# Reading a minibinder's interface with YhbY

The binder covers a largely basic surface of YhbY, a ribosome assembly RNA-binding protein from Electrothrix. This surface includes a helix rich in lysine and arginine, a strand with an exposed isoleucine, and a pair of lysines on another helix.

Target sequence: MTTEKESKKNKKPQVNLNGRQNKYLRGLGHHVDPIVYVGKEGISENVVQSVLDALRTRELIKVKLGQNCEVPKKEAAEHLAKDSGAALVQLIGKMVLLYMPNKKLDREQRIVLPK

Starting 94-residue binder: MRYIRRFFRRFDEFLIEWDGDDYGEFYRFLKRNAREFLEELRNSEDPRFRYLYRKLYRVYRRLERGGPNREAFERFYYYYWQLDYYAYERYGIQ

Modelled complex:
Amino acid sequence: MTTEKESKKNKKPQVNLNGRQNKYLRGLGHHVDPIVYVGKEGISENVVQSVLDALRTRELIKVKLGQNCEVPKKEAAEHLAKDSGAALVQLIGKMVLLYMPNKKLDREQRIVLPK
Amino acid sequence: MRYIRRFFRRFDEFLIEWDGDDYGEFYRFLKRNAREFLEELRNSEDPRFRYLYRKLYRVYRRLERGGPNREAFERFYYYYWQLDYYAYERYGIQ
Repeated sequence: MTTEKESKKNKKPQVNLNGRQNKYLRGLGHHVDPIVYVGKEGISENVVQSVLDALRTRELIKVKLGQNCEVPKKEAAEHLAKDSGAALVQLIGKMVLLYMPNKKLDREQRIVLPK
Repeated sequence: MRYIRRFFRRFDEFLIEWDGDDYGEFYRFLKRNAREFLEELRNSEDPRFRYLYRKLYRVYRRLERGGPNREAFERFYYYYWQLDYYAYERYGIQ
């Protein structure tokens, strides 16, 4: 078990969504193009860092699991969400939709979730 | 709203297992599963359901005539999402 201090280097608390928020984000995510790709090596620290880098500039991102990704896609989606702290919004085909609020973004770049 | 709930569950399951690029498989899923769902929307007393029926049915007819493709899936999903969100908000259907 990793100590809490060692696991907090880049960690935010795990984002949680209620059902309304999840459904809202699924709609927004319909038009999002993937910007992070997972290949043969699976969910590496480099992939998780790419997710975190993408989330710095966008609150809602899509990750594509490549044809050569051998990790089962449900496992990959859960792993990406856990290690990034982002909420797993949806898994469709080989696309994983992730959400993380970022208050450092301009208000026009931020997603306003329904209550 | 028995058939609307059933379709939501089956479509969610389909989307998880779907390859993501096989639009023929998507069309076959609709052929097997959409009839009673679409009829329940069409016959609903809720005008929002009837509106969404017309949009979803139009896309389905295009799939039949012009064949399955990415644009048809994306258009279906756009209206499906509006329905899914509205059904949750208005009736608590998850």

Binder helix 4 lies along the target helix from G19 to H30. Binder helix 1 and the following loop meet target I92, G93 and K73. Every structure and binding effect described here is computed rather than measured. Each design makes swaps in the working design, the best one so far, which changes only when a design improves on it.

## Design 1

D19R+Y85P changes a loop aspartate that grazes target G93 and K94, and a helix 4 tyrosine resting on target K23 and Y24. This binder is predicted to fall far short of the working design. No reliable bound arrangement emerges. Proline probably disrupts the helix, and arginine may be repelled by target K94.

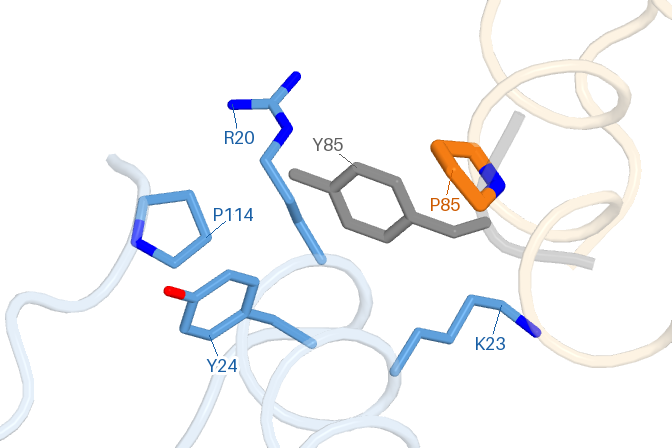
Y85P laid onto the earlier pose, with the old side chain gray, the new one orange, and target R20, K23, Y24 and P114 blue. Throughout, dashed lines are the polar contacts of just the one model drawn; only those that persist from model to model count as bonds in the text.

## Design 2

L15E+I16L+Y77W alters both contact helices. Binder L15 covers target I92 and shares a backbone hydrogen bond with G93, while I16 makes a backbone hydrogen bond to target K73. Y77 lies against target H30 and I92 and hydrogen-bonds to Q90. There is reason to expect much weaker binding. The placement becomes uncertain, perhaps partly because burying glutamate against isoleucine is costly.

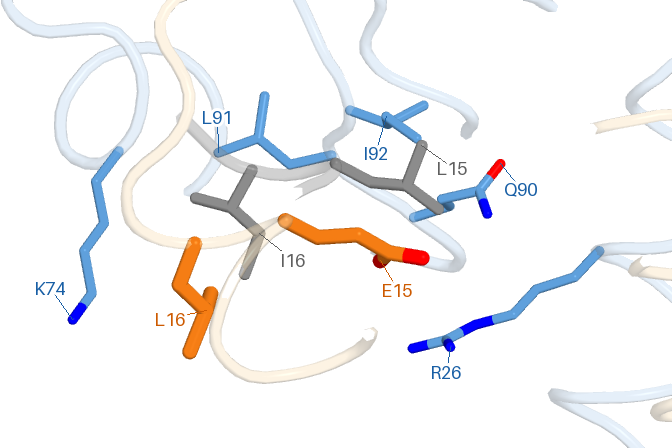
L15E+I16L near target K74, Q90, L91 and I92.

## Design 3

L15I+W81N+Y88S changes the leucine over target I92 and two helix 4 aromatics. W81 covers target R26 and G27 and hydrogen-bonds to the K23 backbone; Y88 covers target G19, R20 and K23. The computed consequence for complex formation is a loss. I15 lacks the backbone bond, N81 retains only target R26, and S88 hardly reaches target K23. Contacts shift elsewhere, but apparently cannot compensate.

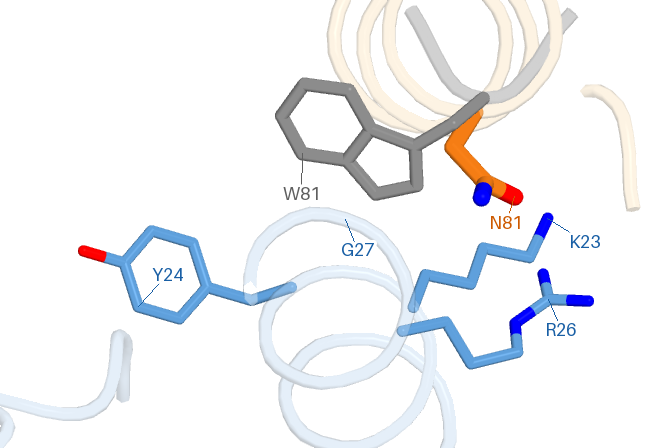
W81N beside target K23, Y24, R26 and G27.

## Design 4

L15F+E17K enlarges the side chain on target I92 and reverses a helix 1 charge that brushes target K73. After these swaps, the binder is expected to lose much of its affinity. It has no dependable pose. Crowding at position 15 and repulsion between lysines are both plausible.

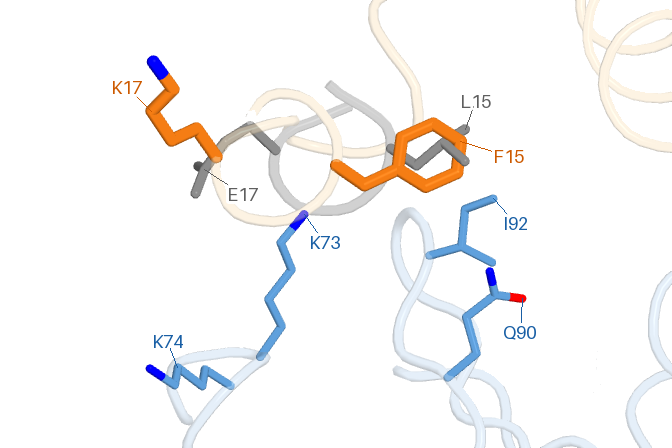
L15F+E17K with target K73, K74, Q90 and I92.

## Design 5

L15Y+E74Q replaces the leucine on target I92 and a helix 4 glutamate that skims target H30. The binder is predicted to underperform the working design badly. Its contacts cannot be assigned, though tyrosine may be too bulky or polar for leucine's place.

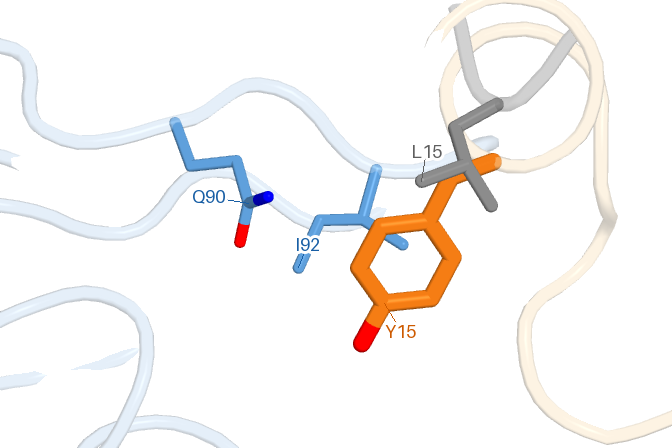
L15Y beside target Q90 and I92.

## Design 6

L15F+E17D+Y85R changes the residues on target I92, near K73, and against K23 and Y24, respectively. We can expect far weaker binding. No clear complex forms in the prediction, possibly because arginine brings positive charge to an already basic helix.

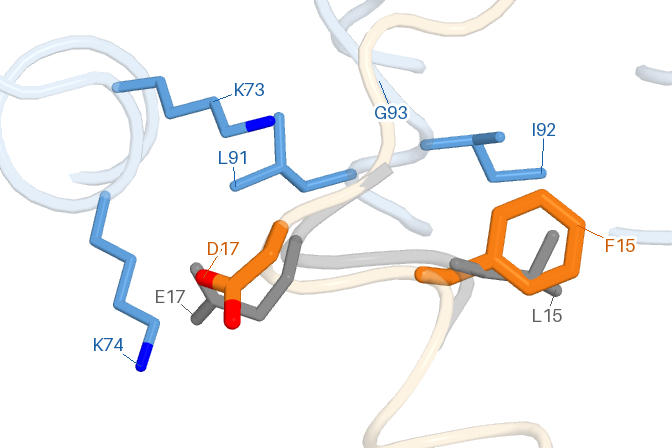
L15F+E17D laid onto the earlier pose, near target K73, K74 and I92.

## Design 7

F8V+E74H changes a helix 1 residue with no lasting target contact and the glutamate at the edge of target H30. The predicted result for complex formation is a gain. H74 now rests against target H30 and hydrogen-bonds with it, while V8 stays off the interface. Histidine is the likelier contributor, although the swaps are not tested separately. Both enter the working design.

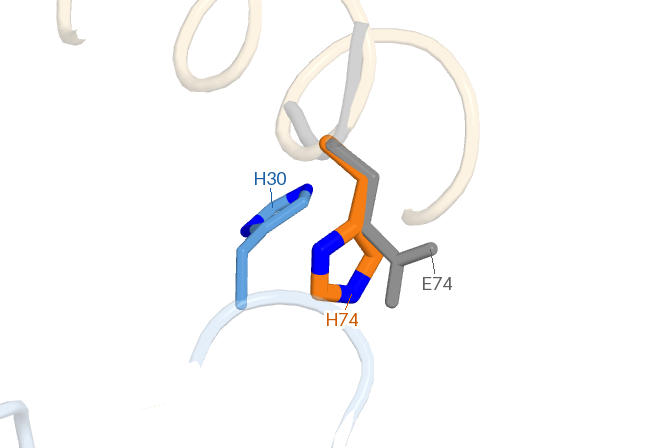
E74H beside target H30.

## Design 8

L15W+Y77N+E89W replaces two residues covering target I92 and the helix 4 glutamate that forms a salt bridge with target R20. Afterward, modelled affinity drops sharply. The binder finds no settled position. Tryptophan cannot replace the charge pair, and the fit around target I92 may also suffer.

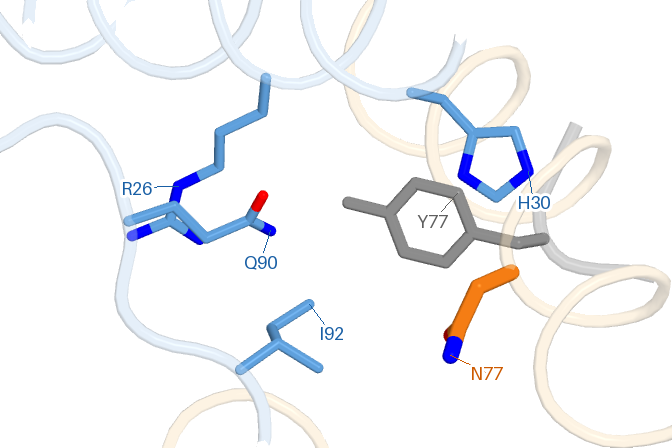
Y77N with target R26, H30, Q90 and I92.

## Design 9

D19H+Y77N changes the aspartate near target G93 and K94 and the tyrosine spanning target H30, Q90 and I92. This binder is computed to trail the working design by a wide margin. Its pose is unresolved. Asparagine's poor fit to helices and the loss of a negative charge could each contribute.

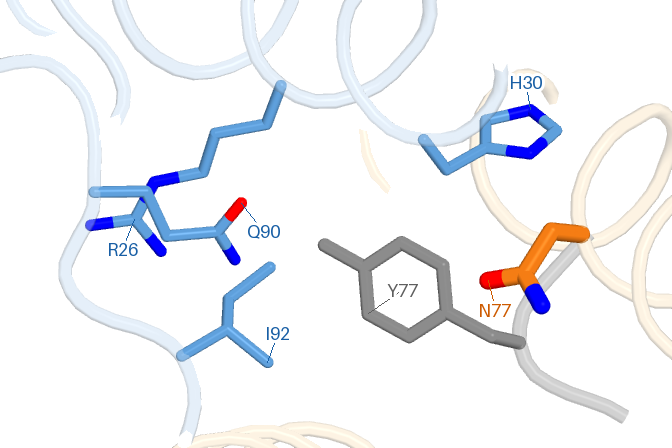
Y77N among target R26, H30, Q90 and I92.

## Design 10

E17D+Y77A+E89D shortens the acids near target K73 and R20 and removes the ring contacting target H30, Q90 and I92. Binding is expected to be about as strong as before. D89 keeps the salt bridge, and A77 still touches target H30. Binder W81 loses its bond to target K23 but reaches H30 and Q90, and binder W18 gains a backbone bond to target G93. These adjustments may offset the missing ring. The swaps are not carried forward.

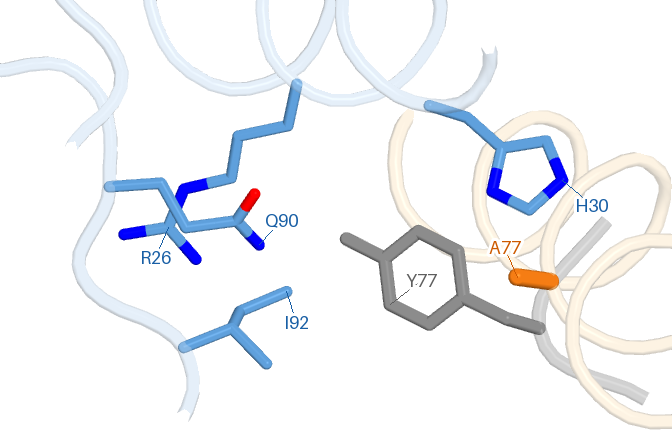
Y77A with target R26, H30, Q90 and I92.

## Design 11

L15F+Y77P again changes two residues lying on target I92. The modelled effect on complex formation is a loss. F15 preserves leucine's contacts, so a ring can fit here. P77 touches only target H30, and binder H74 no longer packs there. Proline may distort helix 4, though its effect is not isolated.

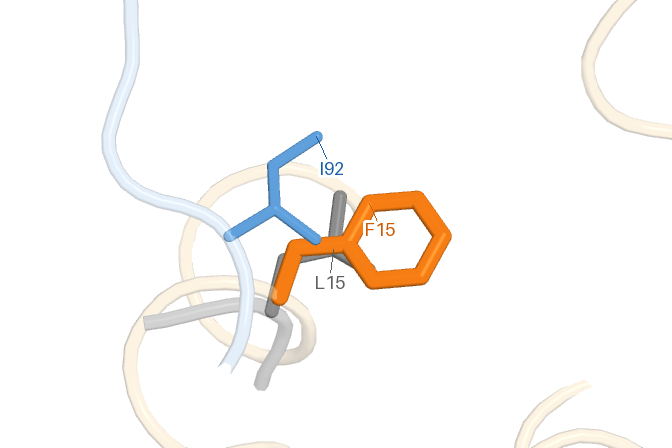
L15F beside target I92.

## Design 12

E17W+I93M replaces the glutamate near target K73 and a binder tail residue that grazes target K23. After these swaps, predicted affinity falls below that of the working design. W17 leans on target K74, and M93 remains peripheral. An acid may suit these lysines better than added packing does.

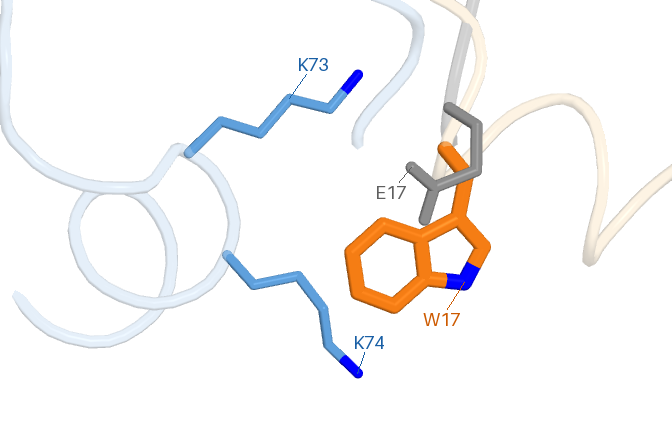
E17W beside target K73 and K74.

## Design 13

D12A+E17Y+Y77S removes helix 1 acids lightly touching target R26 and K73, plus the tyrosine on target H30 and I92. The binder is predicted to do far worse than the working design. No trustworthy contacts remain to inspect, but less negative charge probably means less attraction to this surface.

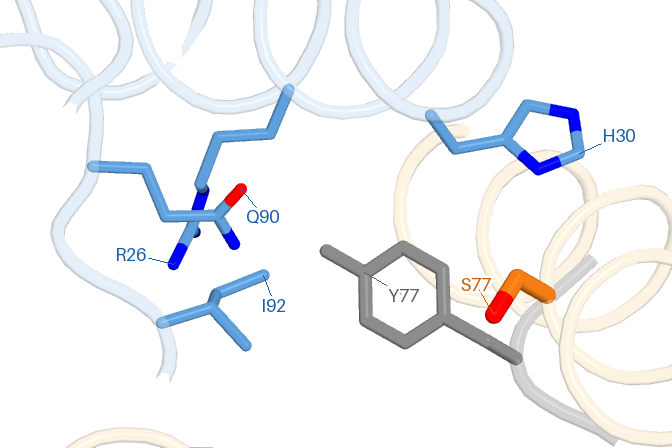
Y77S with target R26, H30, Q90 and I92.

## Design 14

Y78F+D84Q+E89R changes a helix 4 tyrosine skimming target H30 and the acids paired with target K23 and R20. There is reason to expect greatly weakened binding. The binder cannot be placed reliably. Neither salt bridge is chemically possible now, and R89 likely repels target R20.

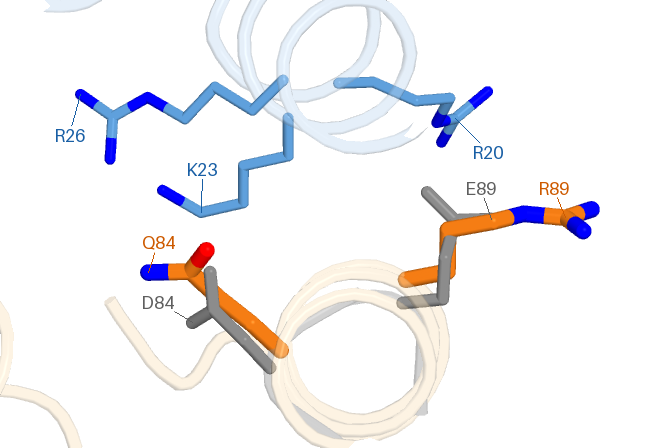
D84Q+E89R with target R20, K23 and R26.

## Design 15

L15H+D84N+Y88V replaces the leucine on target I92, the acid paired with target K23, and the ring over target G19, R20 and K23. The computed consequence is a large loss of binding. The pose is uncertain, plausibly because nonpolar packing and charge pairing weaken together.

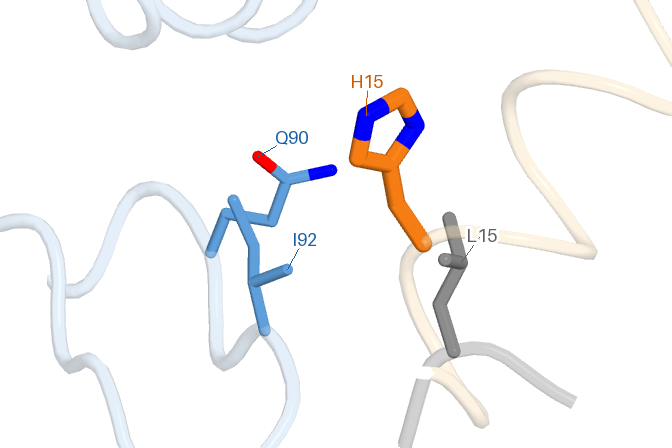
L15H beside target Q90 and I92.

## Design 16

I16V+A72T+F73Y trims a residue contacting target K73 and K74 and changes two helix 4 residues without persistent target contacts. After these swaps, the binder shows a large predicted gain in affinity. V16 keeps isoleucine's contacts, T72 stays off the interface, and Y73 settles against target H30. Fuller enclosure of that histidine may help, but no single swap can take the credit. All three join the working design.

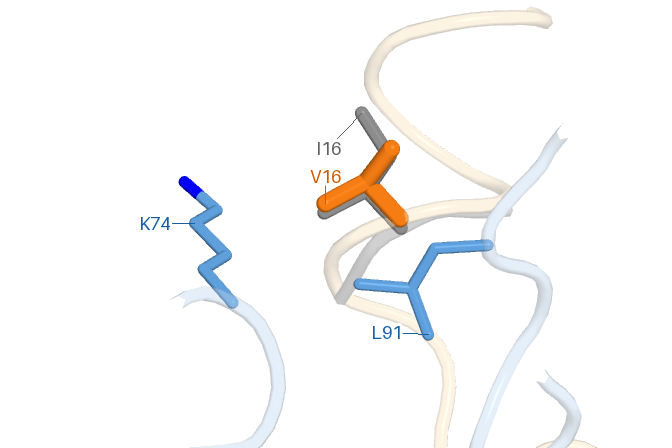
I16V beside target K74 and L91.

## Design 17

R48Y+D84S changes a helix 3 residue off the interface and the aspartate paired with target K23. This binder is predicted to underperform the working design. Y48 makes no steady contact, and S84 hydrogen-bonds to target K23. That neutral bond is probably a weaker substitute for the salt bridge.

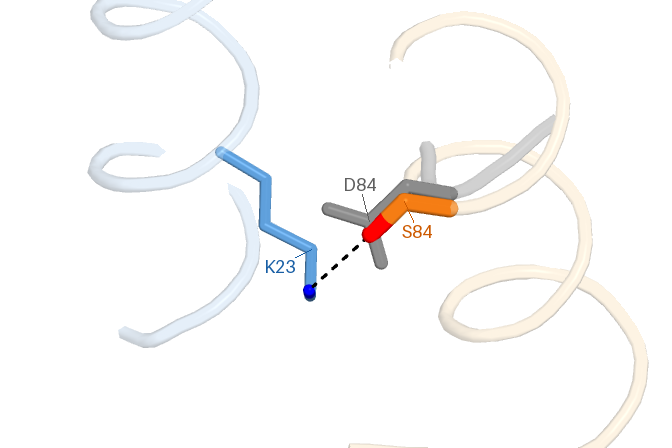
D84S beside target K23.

## Design 18

L15M+V16E+E89Q changes the residues against target I92, K74 and R20, respectively. Much weaker binding is expected. No convincing pose emerges. Glutamine cannot form the salt bridge, and position 16 may need nonpolar packing despite the nearby lysines.

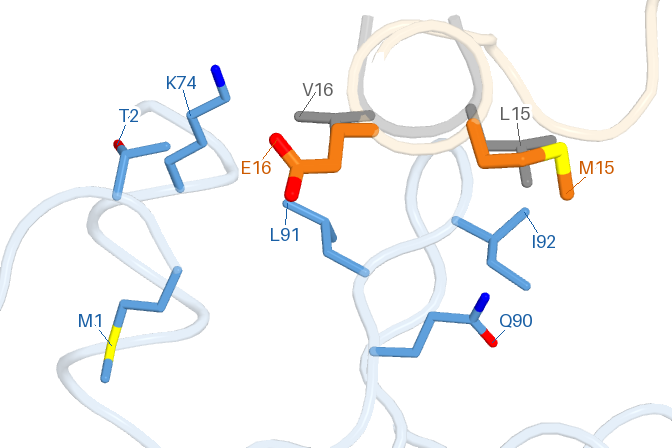
L15M+V16E near target K74, Q90, L91 and I92.

## Design 19

V16Y+Y27F+H74Y changes the valine on target K74, a helix 2 residue off the interface, and the histidine now touching target H30 and H31. The predicted effect on complex formation is a large loss. Y16 shifts its packing to target L91, and Y74 lacks the hydrogen bond to target H30. Binder E17 loses a salt bridge to target K74, and binder Y77 and W81 lose some packing. The larger rings may nudge the binder out of register.

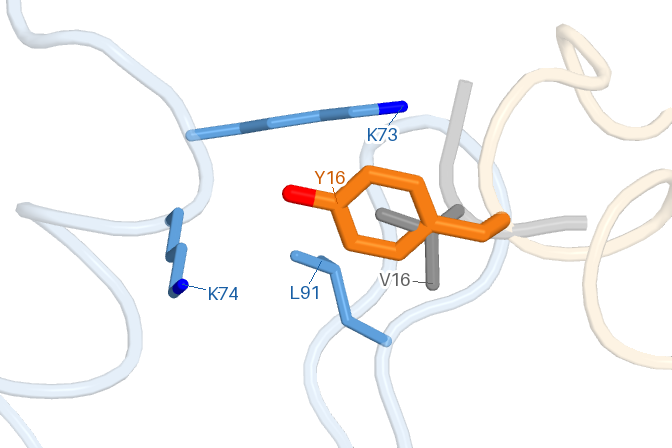
V16Y with target K73, K74 and L91.

## What this target wants

The best binder is design 16, carrying F8V+I16V+A72T+F73Y+E74H. It is predicted to bind far better than the start, with a confidently modelled interface.

Final sequence: MRYIRRFVRRFDEFLVEWDGDDYGEFYRFLKRNAREFLEELRNSEDPRFRYLYRKLYRVYRRLERGGPNRETYHRFYYYYWQLDYYAYERYGIQ

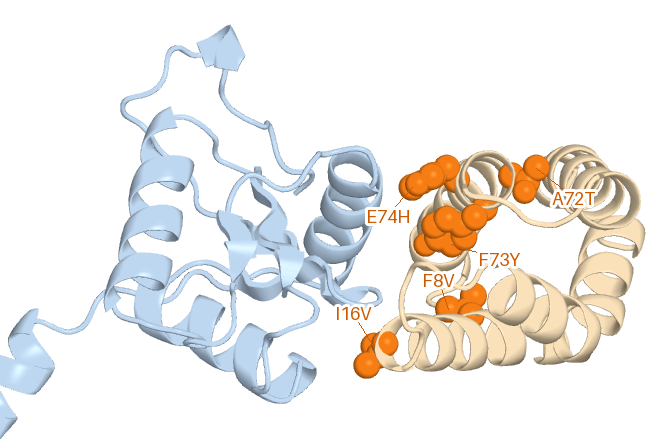
The final complex, with the target pale blue, the binder pale orange, and side chains that differ from the start as orange spheres.

The predictions favor acids facing the target's basic residues: binder D12, E17, D84 and E89 pair with target R26, K74, K23 and R20, respectively. They also favor aromatic W81, Y85 and Y88 along the target helix, with Y73 and a hydrogen-bonding H74 around target H30. Binder Y77 appears more negotiable, since alanine is tolerated in one combination.

Near target I92, K73 and K74, the favored arrangement is binder L15, a compact nonpolar V16, and W18, combining packing with backbone hydrogen bonds. Every design replacing L15 fares worse, although always alongside other swaps. The predictions argue against proline in helix 4, removing or reversing the interface acids, and bulky or charged side chains at position 16.